Changing a minibinder's side chains against Rpo11

The target is DNA-directed RNA polymerase subunit Rpo11 from a Nitrososphaeria archaeon, possibly one domain of it: MKLNVVKERDDYIELIIKDEDQSVLDALSEVLQKMQGVEYAGHALLHPLTGEIRLIVKTKSQEIKAREALLKALEELADITDKLKSYIEAL

The starting binder has 68 residues: NEELRPFLKQFRRRARRRRRWLRRNGGGEEEEEEEEEEEEEEEDDVAVLRRASRLMLRFVARMIRLLQ

Here is the predicted structure of the unmutated complex.
Amino acid sequence: MKLNVVKERDDYIELIIKDEDQSVLDALSEVLQKMQGVEYAGHALLHPLTGEIRLIVKTKSQEIKAREALLKALEELADITDKLKSYIEAL
Amino acid sequence: NEELRPFLKQFRRRARRRRRWLRRNGGGEEEEEEEEEEEEEEEDDVAVLRRASRLMLRFVARMIRLLQ
């Protein structure tokens, strides 16, 4: 995986992600979309041949900064995944 | 576990799409595979979810490290 921060402001962050599966980005986007203070979160496949994915997060900076929202969503996704993993292992 | 159930559905649907996208076998036999894959997918879904969980945790760890 390669990560490039293309643009960043207090209320906005835009990333290009290479060599990563779109399904993990779907999950991250969904977590972000449910967070308080997040106005927009979405991703798009830019280059089907190279697998470049663009992720955009926009927030209400008075409630949460975009970078902070992204980091918090990543932590929550890890927690959700750990719980899912425990559930699967208990089967 | 109701909180996890919508999440499980989402991962299962994306796992099917990822398999097509990787195109290891060239995408043939789509109609026949769909019917047989529904039965195999219940067994394969657990294995796919385990792999997805590992991919997710690696993704999250790398993202956090790069964004700190």

The binder's third helix lies across a largely hydrophobic target surface that includes Met1, Leu3, Val24 and a helical face running from Leu70 to Ile88. Its first helix reaches target Leu84 and a polar patch around Asp21, Ser23 and Asp26. All structures and outcomes here are computed predictions, untested by experiment.

Each mutant is compared with the template, the best design so far. The first carries p.Ile64Arg, replacing a third-helix isoleucine that rests against target Leu71 and Leu74. Predicted binding is about the same, and the template stays. Arginine keeps only the Leu74 contact, perhaps using its hydrocarbon stem in place of isoleucine.

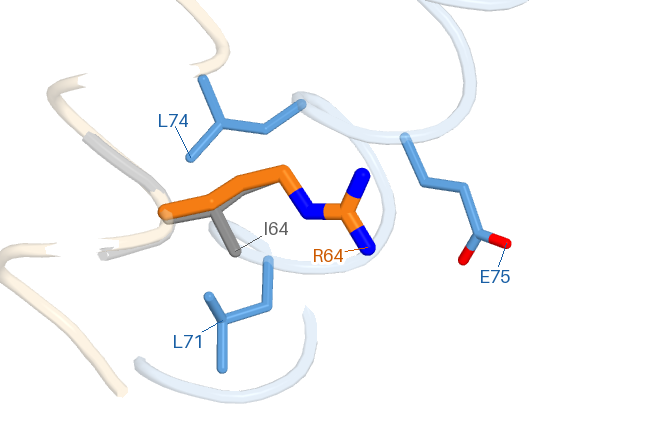
The change p.Ile64Arg beside target Leu71, Leu74 and Glu75, with the old side chain gray, the new one orange and target residues blue. Each close-up shows one of several predicted models, with close polar atoms joined by dashes; some don't hold up in repeat predictions, and the text doesn't count them.

In the first helix, p.Phe11Met replaces a phenylalanine with no lasting target contact. This mutant is a better predicted binder and becomes the template. Methionine only grazes target Ser23, while binder Leu4 gains target Ile80 and binder Met56 loses target Ala27. The flexible side chain may let the helices settle differently.

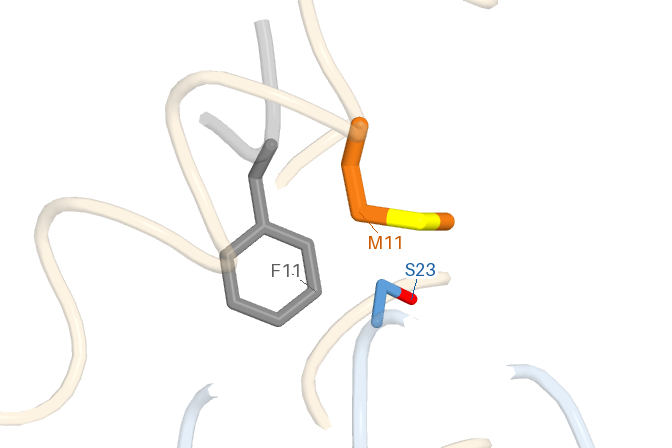
The change p.Phe11Met near target Ser23, with the old binder overlaid on the new pose.

The next mutant combines p.Arg14Phe and p.Phe59Leu. In the template, Arg14 forms a salt bridge with target Asp21, and third-helix Phe59 contacts target Met1, Glu20, Val24, Leu25 and Leu28. The mutant is expected to be a stronger binder, and both changes carry forward. Phe14 covers target Ser23 and Val24, Leu59 keeps Met1, Glu20 and Val24, and binder Phe7 gains target Leu77, Ile80 and Thr81. More nonpolar contact along the first helix may help, but neither change can be credited alone.

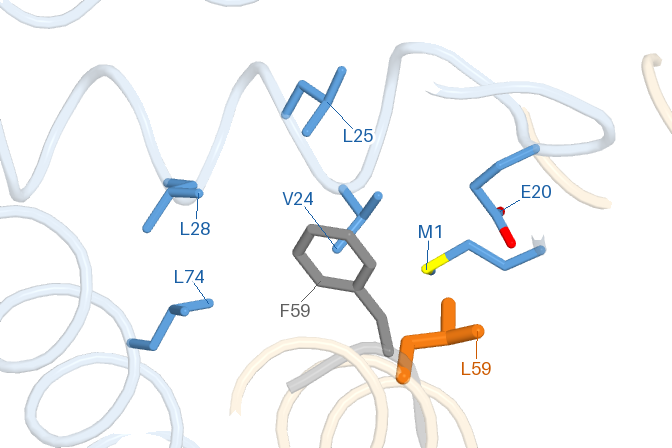
The change p.Phe59Leu among target Met1, Glu20, Val24, Leu25 and Leu28.

Near the binder's amino terminus, p.Glu3Gln neutralizes a loop residue that just brushes target Ile80. The prediction hardly moves, so the template is kept. Glutamine makes the same marginal contact, suggesting that this charge matters little.

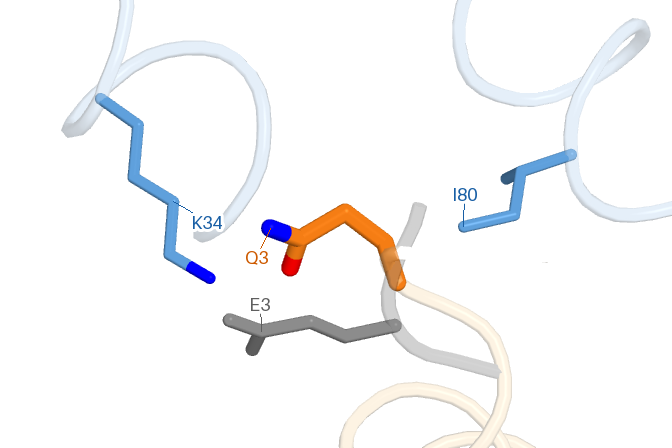
The change p.Glu3Gln with target Lys34 and Ile80.

With p.Arg54Lys, a third-helix arginine lightly touching target Lys85 gives way to another basic residue. The mutant is a comparable predicted binder and is set aside. Lysine rests more fully against Lys85, and binder Glu3 pairs with target Lys83, but the extra contacts bring no evident benefit.

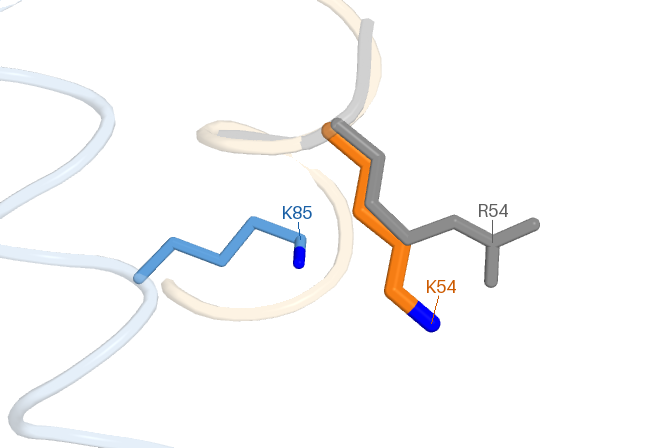
The change p.Arg54Lys next to target Lys85.

The change p.Phe7Ala removes a first-helix ring lying against target Leu77, Ile80, Thr81 and Leu84. Expected binding is roughly unchanged, and Phe7 stays. Alanine scarcely reaches Ile80 and Leu84. However, binder Arg13 gains salt bridges to target Asp26 and Glu30, and binder Asn1 meets target Tyr87, which may offset the loss.

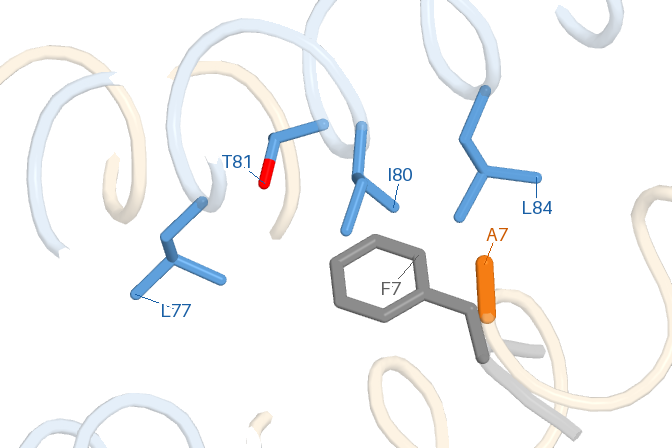
The change p.Phe7Ala facing target Leu77, Ile80, Thr81 and Leu84.

One turn along, p.Gln10Pro replaces a glutamine that contacts target Ala27. The result is a poorer predicted binder and is dropped. Proline holds no stable target contact, and binder Phe7 loses target Thr81 and Leu84. Lacking a backbone amide hydrogen, proline probably distorts the helix.

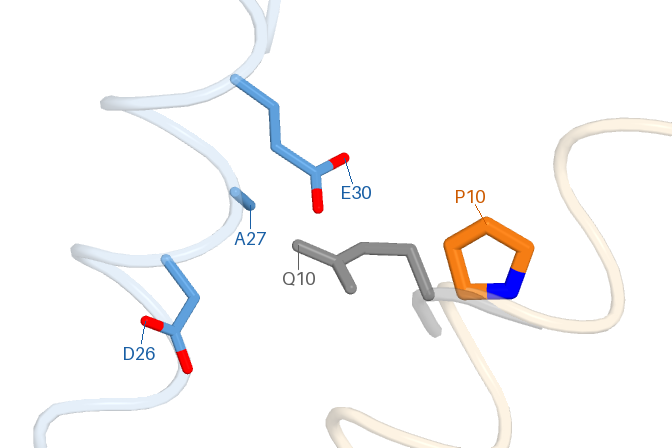
The change p.Gln10Pro near target Asp26, Ala27 and Glu30.

Next, p.Phe14Tyr adds a hydroxyl to the ring covering target Ser23 and Val24. This mutant is expected to be a much weaker binder, so phenylalanine remains. Tyrosine touches the same residues, but binder Arg17 loses target Ser23 and its salt bridge to Asp26, and binder Trp21 loses target Glu20. Accommodating the hydroxyl may displace these neighbors.

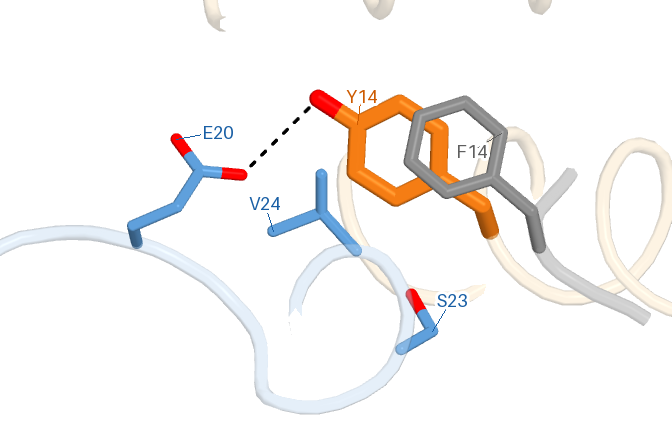
The change p.Phe14Tyr with target Glu20, Ser23 and Val24.

Farther along the first helix, p.Arg24Lys alters a residue with no persistent target contact. Predicted binding stays level, and the template stands. Lysine also makes no lasting contact, which probably explains the indifference.

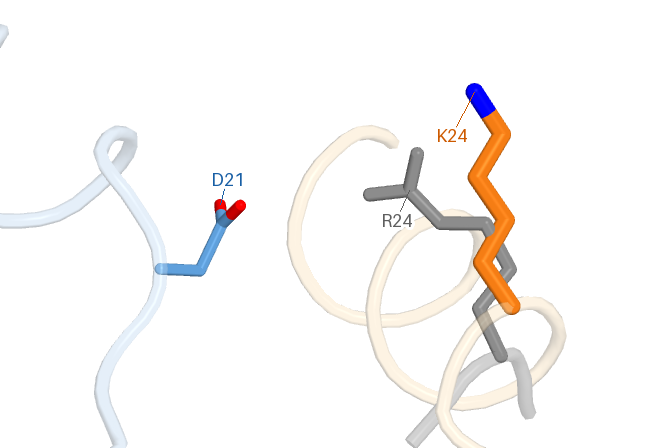
The change p.Arg24Lys shown with target Asp21.

Another mutant pairs p.Trp21Phe with p.Arg62Lys. First-helix Trp21 lies on the target loop of Asp19, Glu20 and Asp21, while third-helix Arg62 touches target Met1 and hydrogen bonds to its backbone. The pair gives a poorer predicted binder and is not kept. Lysine preserves both Met1 interactions, whereas phenylalanine loses Asp19. The smaller ring could be responsible, but this mutant cannot separate the changes.

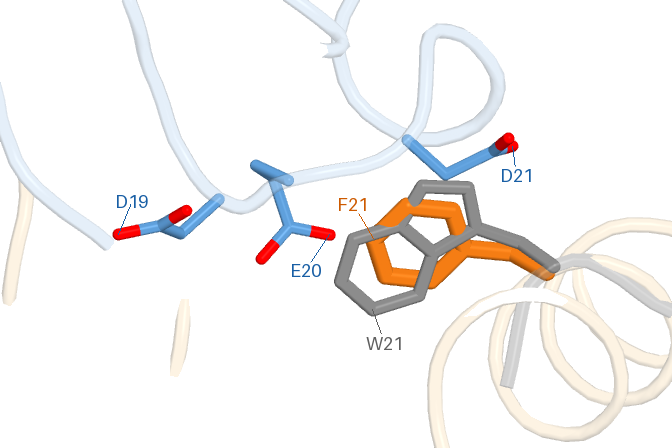
The change p.Trp21Phe against target Asp19, Glu20 and Asp21.

The change p.Leu59Tyr puts a phenol ring where leucine meets target Met1, Glu20 and Val24. A far weaker binder is expected, and Leu59 is retained. Tyrosine has the same partners, so contacts alone do not explain the drop. Since phenylalanine fitted here earlier, a poorly accommodated hydroxyl is one possibility, perhaps along with ring bulk.

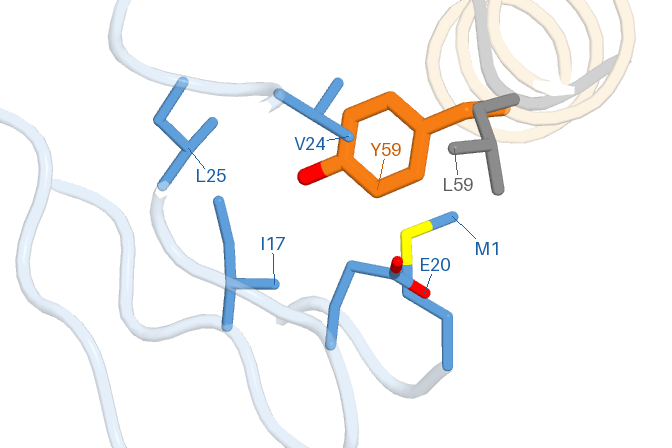
The change p.Leu59Tyr among target Met1, Ile17, Glu20, Val24 and Leu25.

Two arginines are replaced together in p.Arg18Gln and p.Arg62Tyr. First-helix Arg18 forms a salt bridge with target Glu20, and Arg62 holds target Met1. This is a poorer predicted binder, leaving the template as it is. Glutamine hydrogen bonds to Glu20, and tyrosine keeps both kinds of Met1 contact. Losing positive charge beside an acidic loop is a plausible cost, though neither change is isolated.

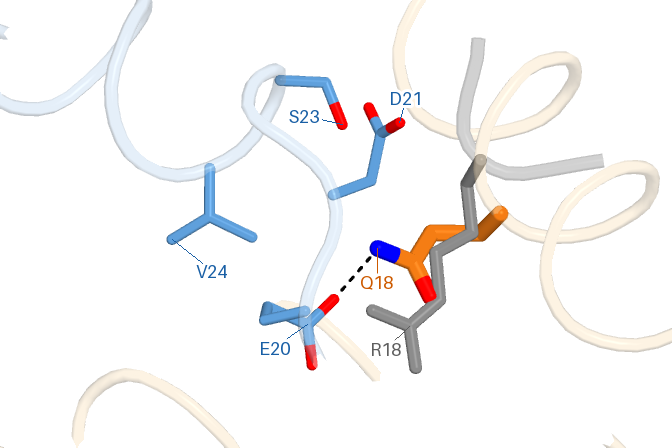
The change p.Arg18Gln near target Glu20, Asp21, Ser23 and Val24.

Now p.Trp21Phe is made alone, at the residue spanning target Asp19, Glu20 and Asp21. The mutant is expected to be a weaker binder, so tryptophan stays. Phenylalanine reaches all three this time, but probably covers the loop less fully. This change could account for the earlier pair's decline, although the effect of lysine at binder position 62 remains unknown.

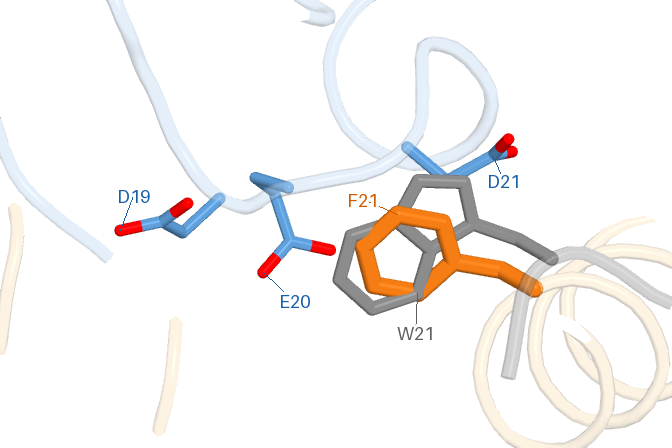
The single change p.Trp21Phe beside target Asp19, Glu20 and Asp21.

With p.Arg24Asn, an arginine that stays clear of the target becomes short and neutral. The mutant is an equivalent predicted binder and is not adopted. Asparagine likewise finds no steady partner, suggesting that neither length nor charge matters much here.

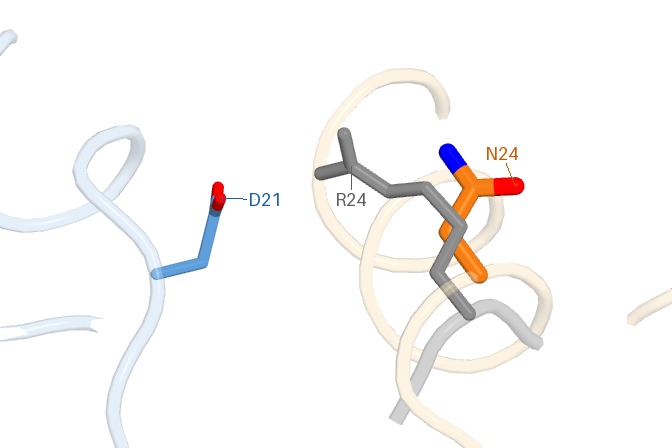
The change p.Arg24Asn shown with target Asp21.

The change p.Leu8Ala shortens a first-helix side chain that contacts target Leu84. It yields a better predicted binder, which becomes the template. Alanine still touches Leu84, and the unchanged contacts offer no explanation. Its small size or strong preference for helices may ease the fit.

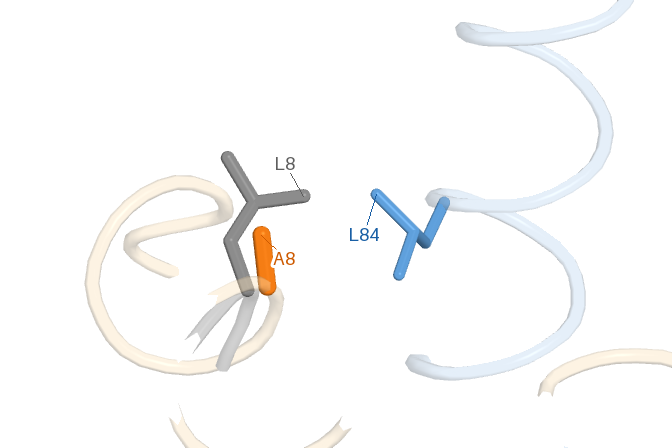
The change p.Leu8Ala next to target Leu84.

Next door, p.Phe7Met replaces the ring spanning target Leu77, Ile80, Thr81 and Leu84. A weaker binder is expected, and the change is discarded. Methionine keeps only Leu77 and Ile80, and binder Ala8 loses target Leu84, although binder Met11 gains target Thr81. Lost bulk is an incomplete explanation, because alanine was tolerated at position 7. That mutant, however, still had Leu8 and gained salt bridges, either of which may have compensated.

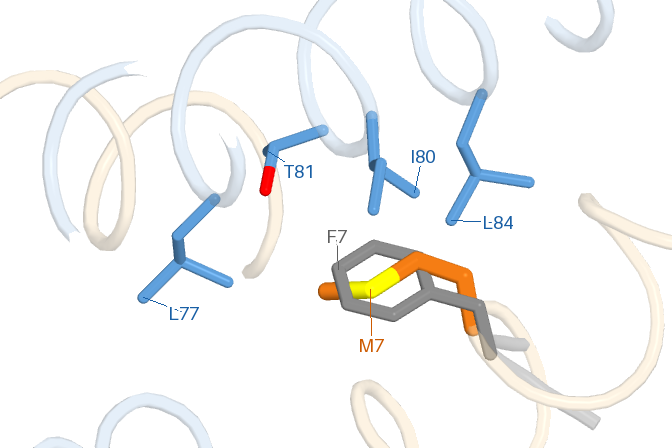
The change p.Phe7Met facing target Leu77, Ile80, Thr81 and Leu84.

In the third helix, p.Ile64Pro replaces the isoleucine now resting on target Leu74. The mutant is a far poorer predicted binder and is rejected. It cannot be placed reliably on the target, so its contacts are unknown. Because arginine was tolerated here, damage to the helical backbone is the likelier cause.

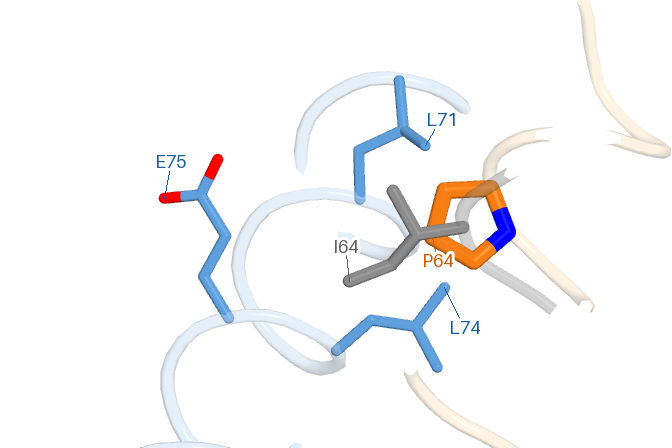
The change p.Ile64Pro with target Leu71, Leu74 and Glu75.

Earlier in that helix, p.Leu49Met exchanges the leucine touching target Ile88 for an unbranched side chain. This mutant is expected to be a weaker binder, and leucine remains. Methionine still meets Ile88, but binder Ala8 loses target Leu84, while binder Arg13 gains a salt bridge to target Glu30. Leucine's shape may support this end of the interface better.

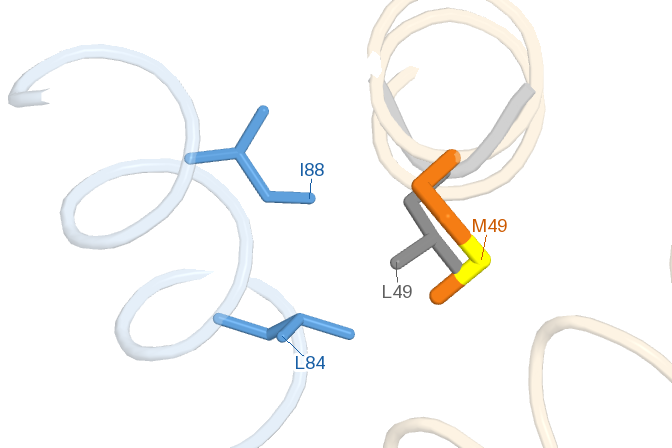
The change p.Leu49Met near target Leu84 and Ile88.

Near the binder's carboxyl terminus, p.Leu66Gln replaces a leucine lying against target Leu3. The mutant is a better predicted binder and takes over as the template. Glutamine contacts target Lys2 and Leu3 and hydrogen bonds to the backbone of Met1 and Leu3. Its amide probably satisfies exposed backbone groups at the start of this strand, which leucine cannot do.

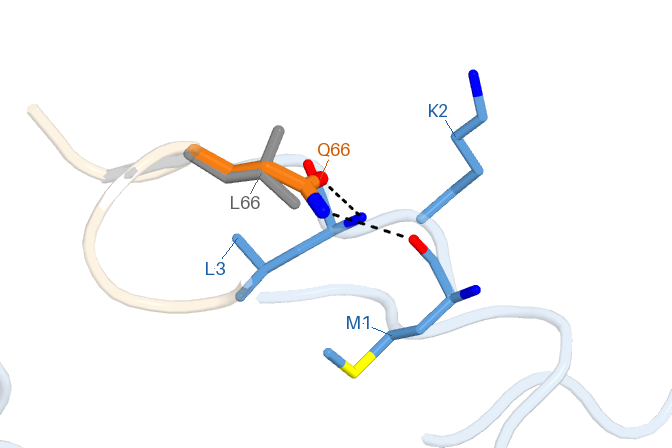
The change p.Leu66Gln beside target Met1, Lys2 and Leu3.

The best design overall carries p.Leu8Ala, p.Phe11Met, p.Arg14Phe, p.Phe59Leu and p.Leu66Gln: NEELRPFAKQMRRFARRRRRWLRRNGGGEEEEEEEEEEEEEEEDDVAVLRRASRLMLRLVARMIRQLQ

It is a far better predicted binder than the starting design, and its interface is modelled with confidence.

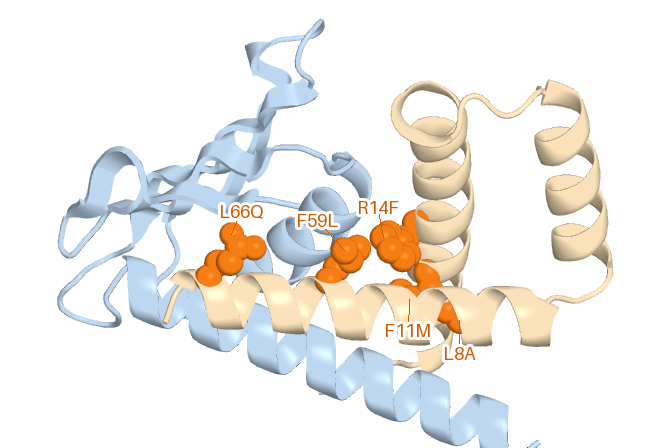
The whole final complex, with the target pale blue, the binder pale orange and side chains that differ from the start as orange spheres.

The predictions favor a nonpolar third-helix face, with binder Leu49, Met56, Leu57, Leu59, Val60, Met63 and Leu67 covering the target from Ile88 across Leu77 and Leu74 to Val24, Met1 and Leu3. On the binder's first helix, they favor small Ala8 and flexible Met11 near target Leu84, with Phe7 preferred to methionine alongside them. Binder Phe14, which arrived together with Leu59, supplies a nonpolar ring over target Ser23 and Val24.

At the polar edges, the predictions favor broad Trp21 on the target's acidic loop and Gln66 as a partner for the target backbone. The preferred design also keeps binder Arg17, Arg18 and Arg62 against target Asp26, Glu20 and Met1, respectively. Binder positions 3, 24 and 54 tolerate the changes tried. The predictions argue against proline at helical positions 10 and 64, tyrosine at 14 and 59, a smaller ring at 21 and methionine at 49.